A tryptophan on a strand, in the company of other aromatic residues, marks this site on a DUF4440 domain-containing protein from Actinomycetes. The binder is a nanobody. The structures are computed rather than measured, as is every verdict on whether a swap strengthens binding, weakens it or leaves it alone.

Target sequence: MDDPAEFLRRYERATNSHDIARLAPLIAADASYWFTDGSHHGRDDVLAAIARTFRTITDETYSLSEVAWLYRDADHVACRYRFRWSGTVDGRSASGAGRGTAVLIRSADGWQVQHEHLSH

Starting nanobody: EVQLVESGGGLVQAGGSLRLSCAASGFTFSDSDFYWYRQAPGKQRVVVASITTDGITNYSNSVKGRFTISRDNAKNTVYLQMNSLKPEDTAVYYCARYFKVGPYEASHWGQGTQVTVSS

Folding the sequences together gives this model.
């Protein structure tokens, strides 16, 4: 539970559940996310952006690999990873890959994402 | 539902010309960037030309001055005018569109059209 690597696996599973309620506790209240479609600030705006993605990509599968730990102490993590996704967009299969950078912070209830930047 | 259908390929002698068309449907055409790729036998697929939503074009060095990409938003069609064809241009040519979807970039591809240039 305190292991950032286990947190990333939990985040990956929550993303793949396509259920915003499972992601909400994993995102910091003041989080910032830089997606290809724009920047999103605050947990509610981030969750709204992710919910739009779940509606746009049906049957989305998302995976992380090649995790590198840039900085890690008891309360803060910076990491990079590769991501891959696949699913259905406008009735036709689509997929892609890219790179992610994330900053995690530790709260009383465990790790949360403070910032994520996804790009190709 | 998304379809990209290439046409206009065929056999042509060196020095000749062909015009490829990519008929698009099932998405908002004017919001997409488009690319022509080609894949020669035994080789990797490579970009040939691109055109943005604003009409800005880019070409690989091997085709600059000989090929012209264009788009007609009213007909939902992308074109590749290929002049001064060489045997090295022999390949399957693919139309692709690129678009943003949430945190990602995504693409859809056509099935390709064969171009064969004989000497």

Residues are numbered sequentially along each chain, not by an antibody scheme. The nanobody mainly uses its third binding loop, CDR3. Its Val101, Tyr104 and Ala106 gather around the target's tryptophan, Trp85, while its Pro103 rests against target Phe35 and Thr53. Each variant is made from and compared with the template, the best design so far.

Problem: What happens when the nanobody takes Asp54Gly and Ile56Ser in CDR2, plus Glu105Arg and Ser107Leu in CDR3?

Solution: The variant ranks better and becomes the template. Where Ser107 only grazed target Ala94, Leu107 forms a backbone hydrogen bond with target Ser95. Arg105 still leans on target His120 but loses glutamate's hydrogen bond, and neither CDR2 position makes lasting contact. Closer pairing with the target strand may explain the gain, though no single swap can be credited.

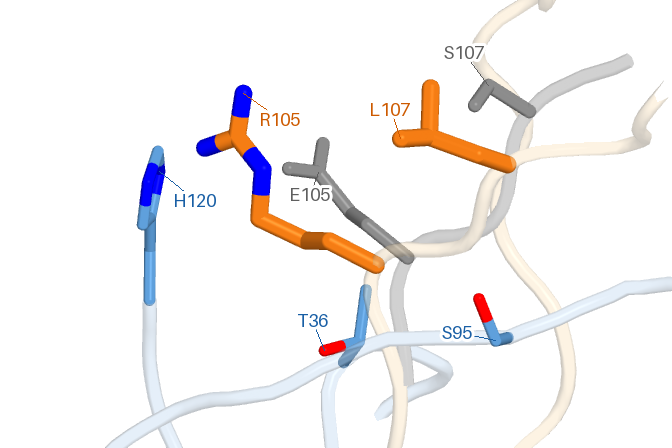
Glu105Arg and Ser107Leu, with old side chains gray, new ones orange, and target Thr36, Ser95 and His120 blue. Throughout, dashed lines are the polar contacts of just the one model drawn; the text follows the consensus of the predictions, so the two can differ.

Problem: How does Tyr104Trp fare among the target's aromatic residues?

Solution: It is predicted to destabilize the complex and is dropped. Tyrosine fits against target Ile57, Glu60, Tyr62, Phe83 and Trp85, and hydrogen-bonds to Glu60. Tryptophan reaches target Thr53 but gives up Glu60 and Tyr62, suggesting that this pocket suits a smaller ring carrying a hydroxyl.

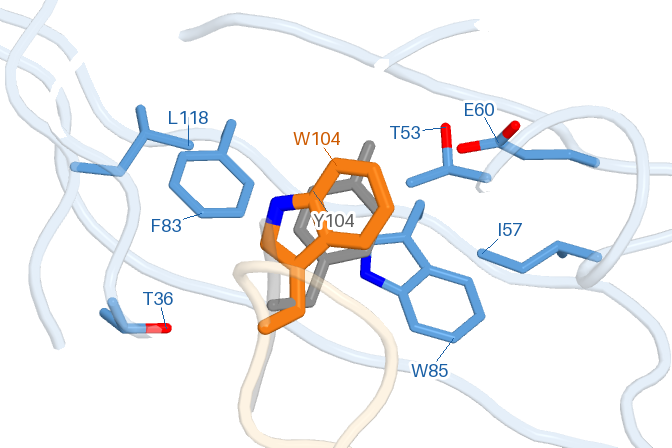
Tyr104Trp among target Ile57, Glu60, Phe83 and Trp85.

Problem: What comes of combining Gly54Asp, Phe99Trp, Arg105Phe and Leu107Glu?

Solution: The set is predicted to be harmless but no improvement, so the template stays. Phe105 adds contacts with target Thr36 and Trp85, and Glu107 keeps the backbone bond to target Ser95, which therefore does not require leucine. Trp99 loses phenylalanine's hold on target Val89 and Ala94, while position 54 remains uninvolved. Gains and losses may cancel.

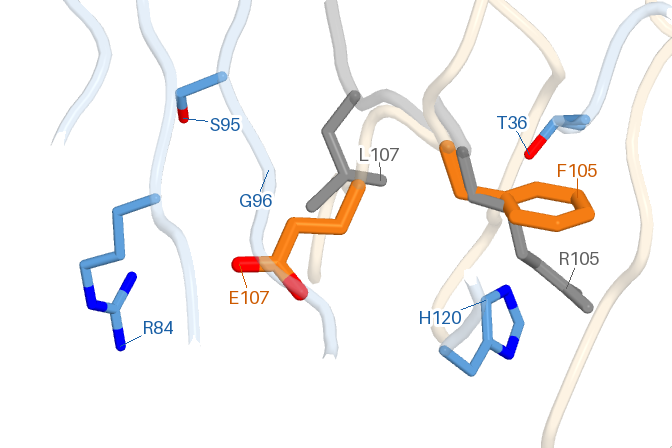
Arg105Phe and Leu107Glu with target Thr36, Ser95, Gly96 and His120.

Problem: What does Pro103Asn do in the middle of CDR3?

Solution: It scores below the template and is set aside. Asparagine still touches target Phe35 and Thr53 and even hydrogen-bonds to the latter, but proline's backbone-to-backbone bond with target Thr36 disappears. The rigid proline ring probably helps shape the loop.

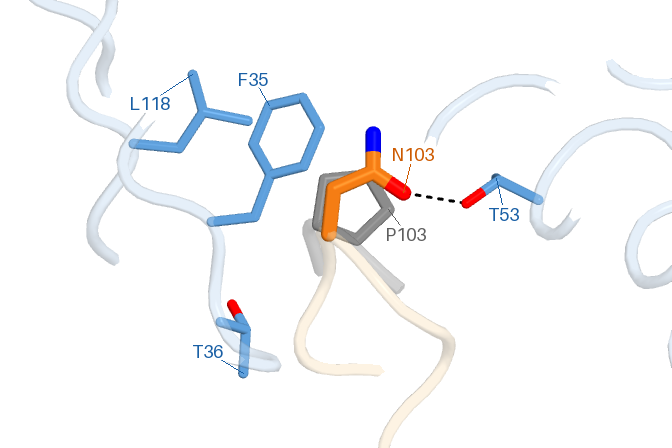
Pro103Asn beside target Phe35, Thr36 and Thr53.

Problem: How do Pro103Arg and Arg105Phe perform together?

Solution: The pair ranks worse and is not kept. Arg103 retains proline's partners and adds a salt bridge to target Glu60, while Phe105 adds target Thr36. Elsewhere, binder Val101 leaves target Trp85 and binder Phe99 leaves target Ala94. The new charge pair may come at the expense of nonpolar packing.

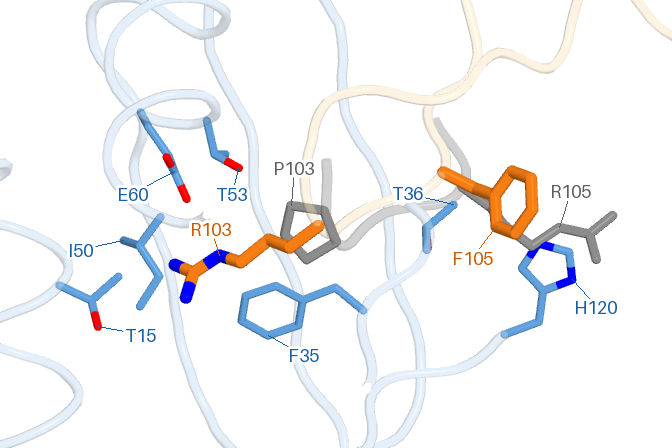
Pro103Arg and Arg105Phe with target Phe35, Thr53, Glu60 and His120.

Problem: What follows from Thr53Asp and Ser56Asp in the nanobody's CDR2, along with Arg105Glu and Leu107Ser?

Solution: This variant is expected to be a weaker binder, and the template stands. Glu105 merely brushes target His120, where arginine rested, and Ser107 loses the backbone bond to target Ser95. The CDR2 positions make no lasting contact before or after, so the CDR3 reversions are the likelier cause.

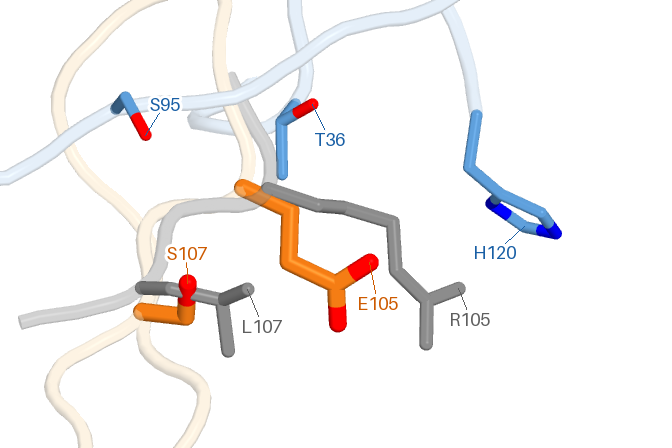
Arg105Glu and Leu107Ser near target Thr36, Ser95 and His120.

Problem: What is the effect of Gly102Arg, Pro103Phe, Tyr104Gln and His108Ile?

Solution: They score far below the template and are discarded. The original residues bond to the backbone of target Thr36, Asp37 and Val89 and fill the aromatic pocket. The variant cannot be placed reliably on the target, so its contacts are unknown and blame cannot be divided.

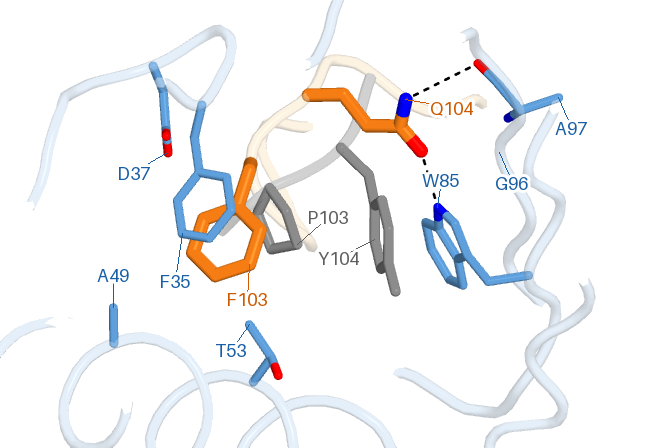
Tyr104Gln and Pro103Phe with target Phe35, Asp37, Thr53 and Trp85.

Problem: Where does a variant with Gly102Lys, Pro103Val, Arg105Ser and Ala106Asn rank?

Solution: It ranks far worse and goes no further. In the template, Gly102 and Pro103 lie along target Thr36, Arg105 meets target His120, and Ala106 touches target Trp85. No dependable arrangement emerges for their replacements. Glycine and proline often shape tight turns, so losing both may distort the loop.

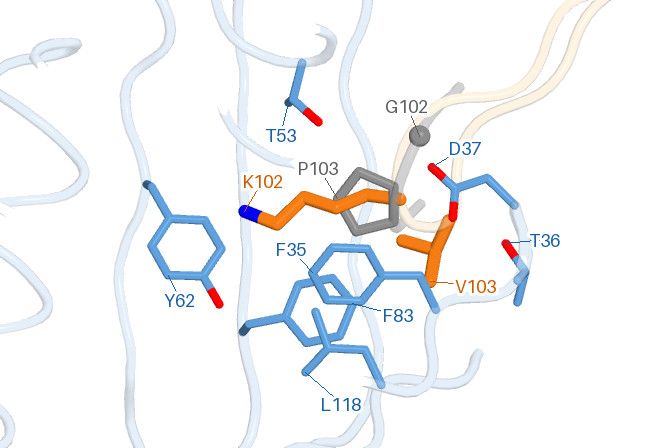
Pro103Val and Gly102Lys with target Phe35, Thr36 and Asp37.

Problem: What if Pro103Val is paired with Leu107Tyr?

Solution: The combination is predicted to be harmful, leaving the template unchanged. Val103 keeps target Phe35, but its packing shifts from target Thr53 to Asp37 and Ala49. Tyr107 loses the backbone bond to target Ser95 and finds no regular partner. A salt bridge from binder Arg97 to target Asp90 apparently fails to compensate.

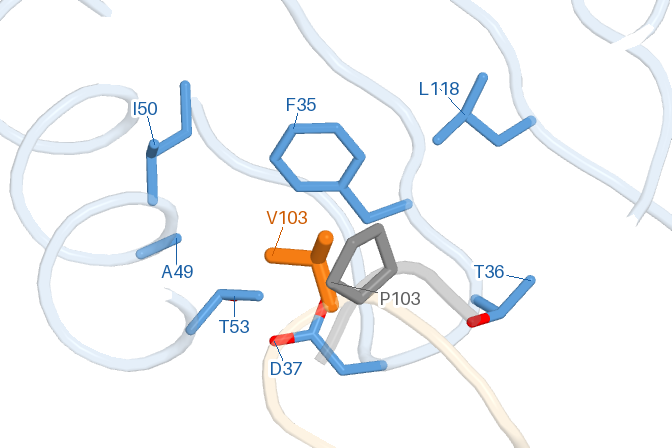
Pro103Val among target Phe35, Asp37, Ala49 and Thr53.

Problem: How does the complex respond to Val101Tyr?

Solution: The swap is predicted to destabilize it greatly and is rejected. Valine nestles among target Thr56, Ile57 and Trp85, whereas tyrosine touches Thr56 and Val89. Further along, binder Leu107 and His108 lose their hydrogen bonds to target Ser95 and Val89. The ring seems too large for valine's niche and may displace the loop.

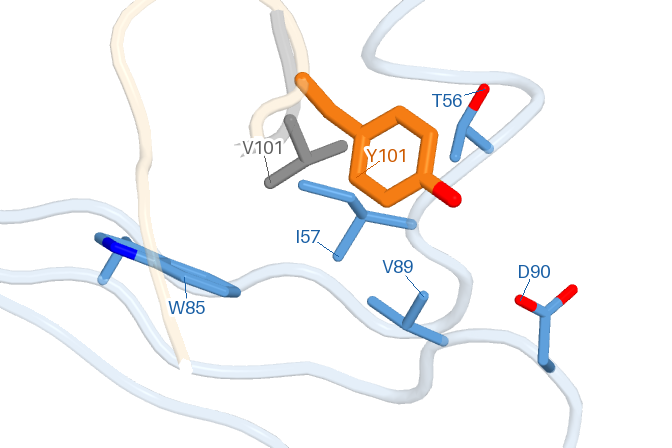
Val101Tyr with target Thr56, Ile57, Trp85 and Val89.

Problem: What results from Pro103Ala with Arg105Lys?

Solution: The variant scores far below the template, which is retained. Alanine keeps target Phe35 but no longer packs against target Thr53. Lysine touches target His120, as arginine did, and adds Thr36. Binder Val2 and Phe99 also lose contacts. A looser loop is plausible, though the local changes hardly explain so large a drop.

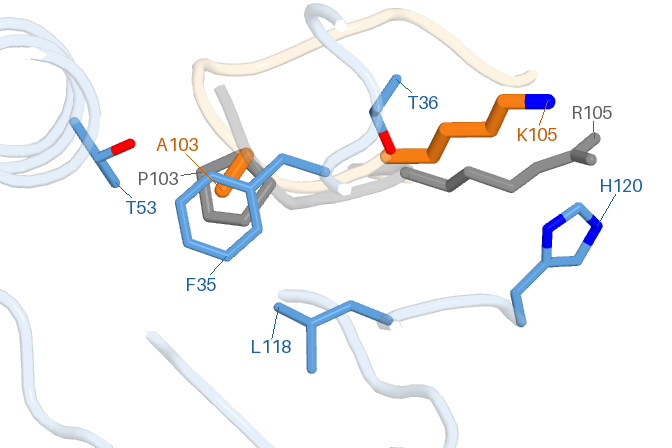
Pro103Ala and Arg105Lys with target Phe35, Thr36, Thr53 and His120.

Problem: How do Phe99Trp, Tyr104Asn, Arg105His and Ala106Trp fare as a group?

Solution: A much weaker binder is expected, and the group is dropped. The model finds no trustworthy placement, so the new contacts cannot be read. Binder Tyr104 and Ala106 both touch target Trp85 in the template, and shrinking one while enlarging the other may spoil that fit.

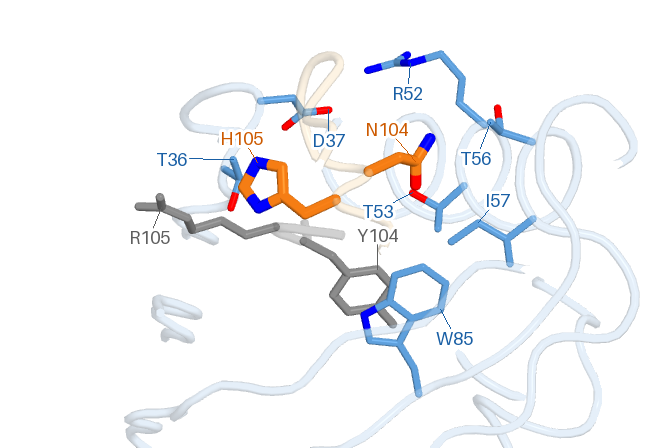
Tyr104Asn and Arg105His, laid onto the template's pose, with target Thr36, Thr53, Ile57 and Trp85.

Problem: What does Lys100Leu do on its own?

Solution: It is predicted to be helpful and enters the template. Both side chains lie against target Thr36, and binder Tyr104 stops packing against target Glu60 while keeping its hydrogen bond. These contacts do not explain the gain; removing the positive charge may matter.

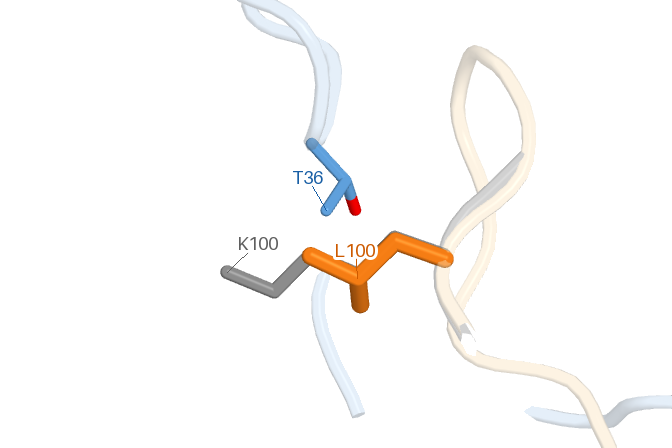
Lys100Leu beside target Thr36.

Problem: What happens with Tyr104Ile and His108Leu?

Solution: The pair ranks far worse and is left behind. In the template, Tyr104 hydrogen-bonds to target Glu60, while His108 bonds to the backbone of target Val89 and lies against Arg92 and Ala94. The variant's position is too uncertain to interpret, but neither aliphatic side chain could supply those bonds.

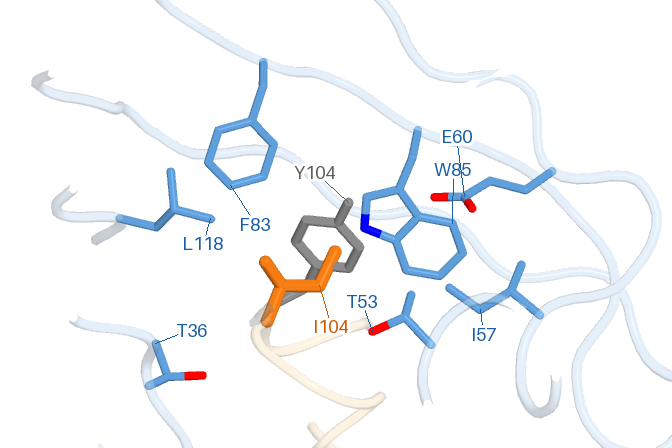
Tyr104Ile with target Ile57, Glu60, Phe83 and Trp85.

Problem: How does Leu100Asp combine with Arg105His?

Solution: The variant scores above the template and replaces it. Asp100 takes over the contact with target Thr36, and His105 the one with target His120. Binder Tyr104 again packs against target Glu60, while binder Trp109 loses packing with target Ser93. These modest shifts do not reveal which swap matters.

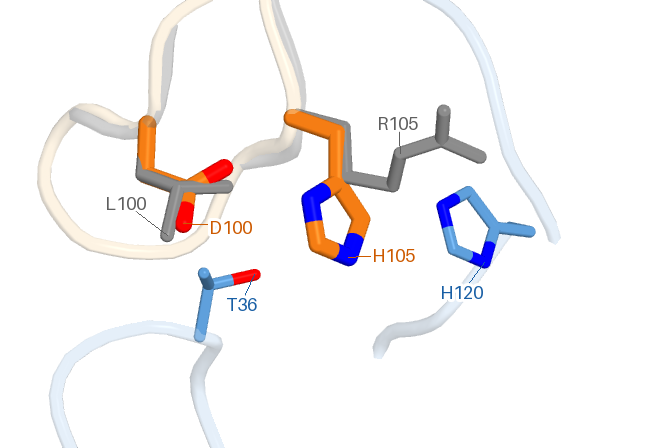
Arg105His and Leu100Asp with target Thr36 and His120.

Problem: What does Asp100Glu, which lengthens the side chain by one carbon, change?

Solution: It is predicted to stabilize the complex and is carried forward. Either acid rests on target Thr36, so the contacts offer no explanation. With the charge unchanged, glutamate's reach or flexibility may allow a more comfortable fit.

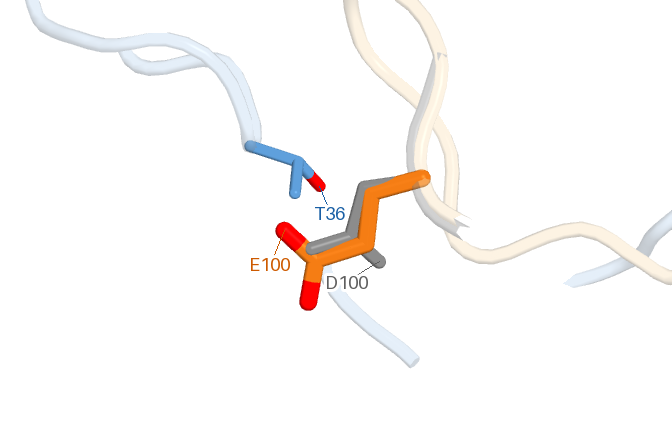
Asp100Glu next to target Thr36.

This last variant is the best overall: EVQLVESGGGLVQAGGSLRLSCAASGFTFSDSDFYWYRQAPGKQRVVVASITTGGSTNYSNSVKGRFTISRDNAKNTVYLQMNSLKPEDTAVYYCARYFEVGPYHALHWGQGTQVTVSS

It carries Asp54Gly, Ile56Ser, Lys100Glu, Glu105His and Ser107Leu, ranks far better than the starting nanobody, and has a confidently predicted interface.

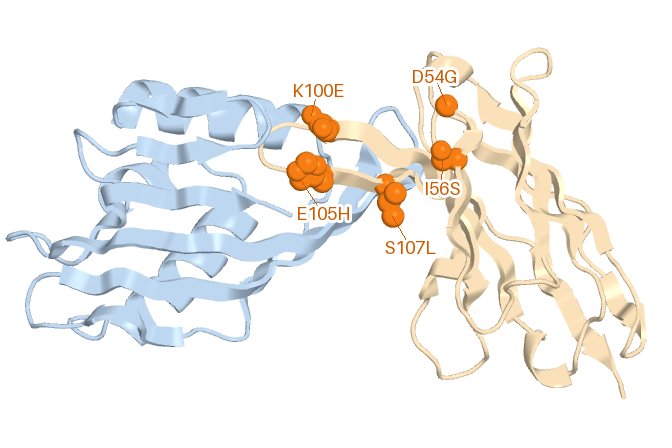
The whole final complex, with the target pale blue, the binder pale orange and side chains that differ from the start as orange spheres.

For this target, the predictions favor a CDR3 that keeps its central residues: compact Val101 against target Ile57 and Trp85, Gly102 and Pro103 along target Phe35 to Asp37, and Tyr104 in the aromatic pocket, hydrogen-bonded to target Glu60. Single swaps support the choices at binder positions 101, 103 and 104. The case for Gly102, small Ala106 and hydrogen-bonding His108 rests on combined swaps.

Around this core, the predictions favor glutamate at binder position 100, a residue at 105 that stays against target His120, as histidine does with a hydrogen bond in the final model, and a residue at 107, such as leucine, whose backbone pairs with target Ser95. They argue against a bulky ring at 101, replacing the tyrosine at 104, and trading away the proline at 103, even for a new hydrogen bond or salt bridge.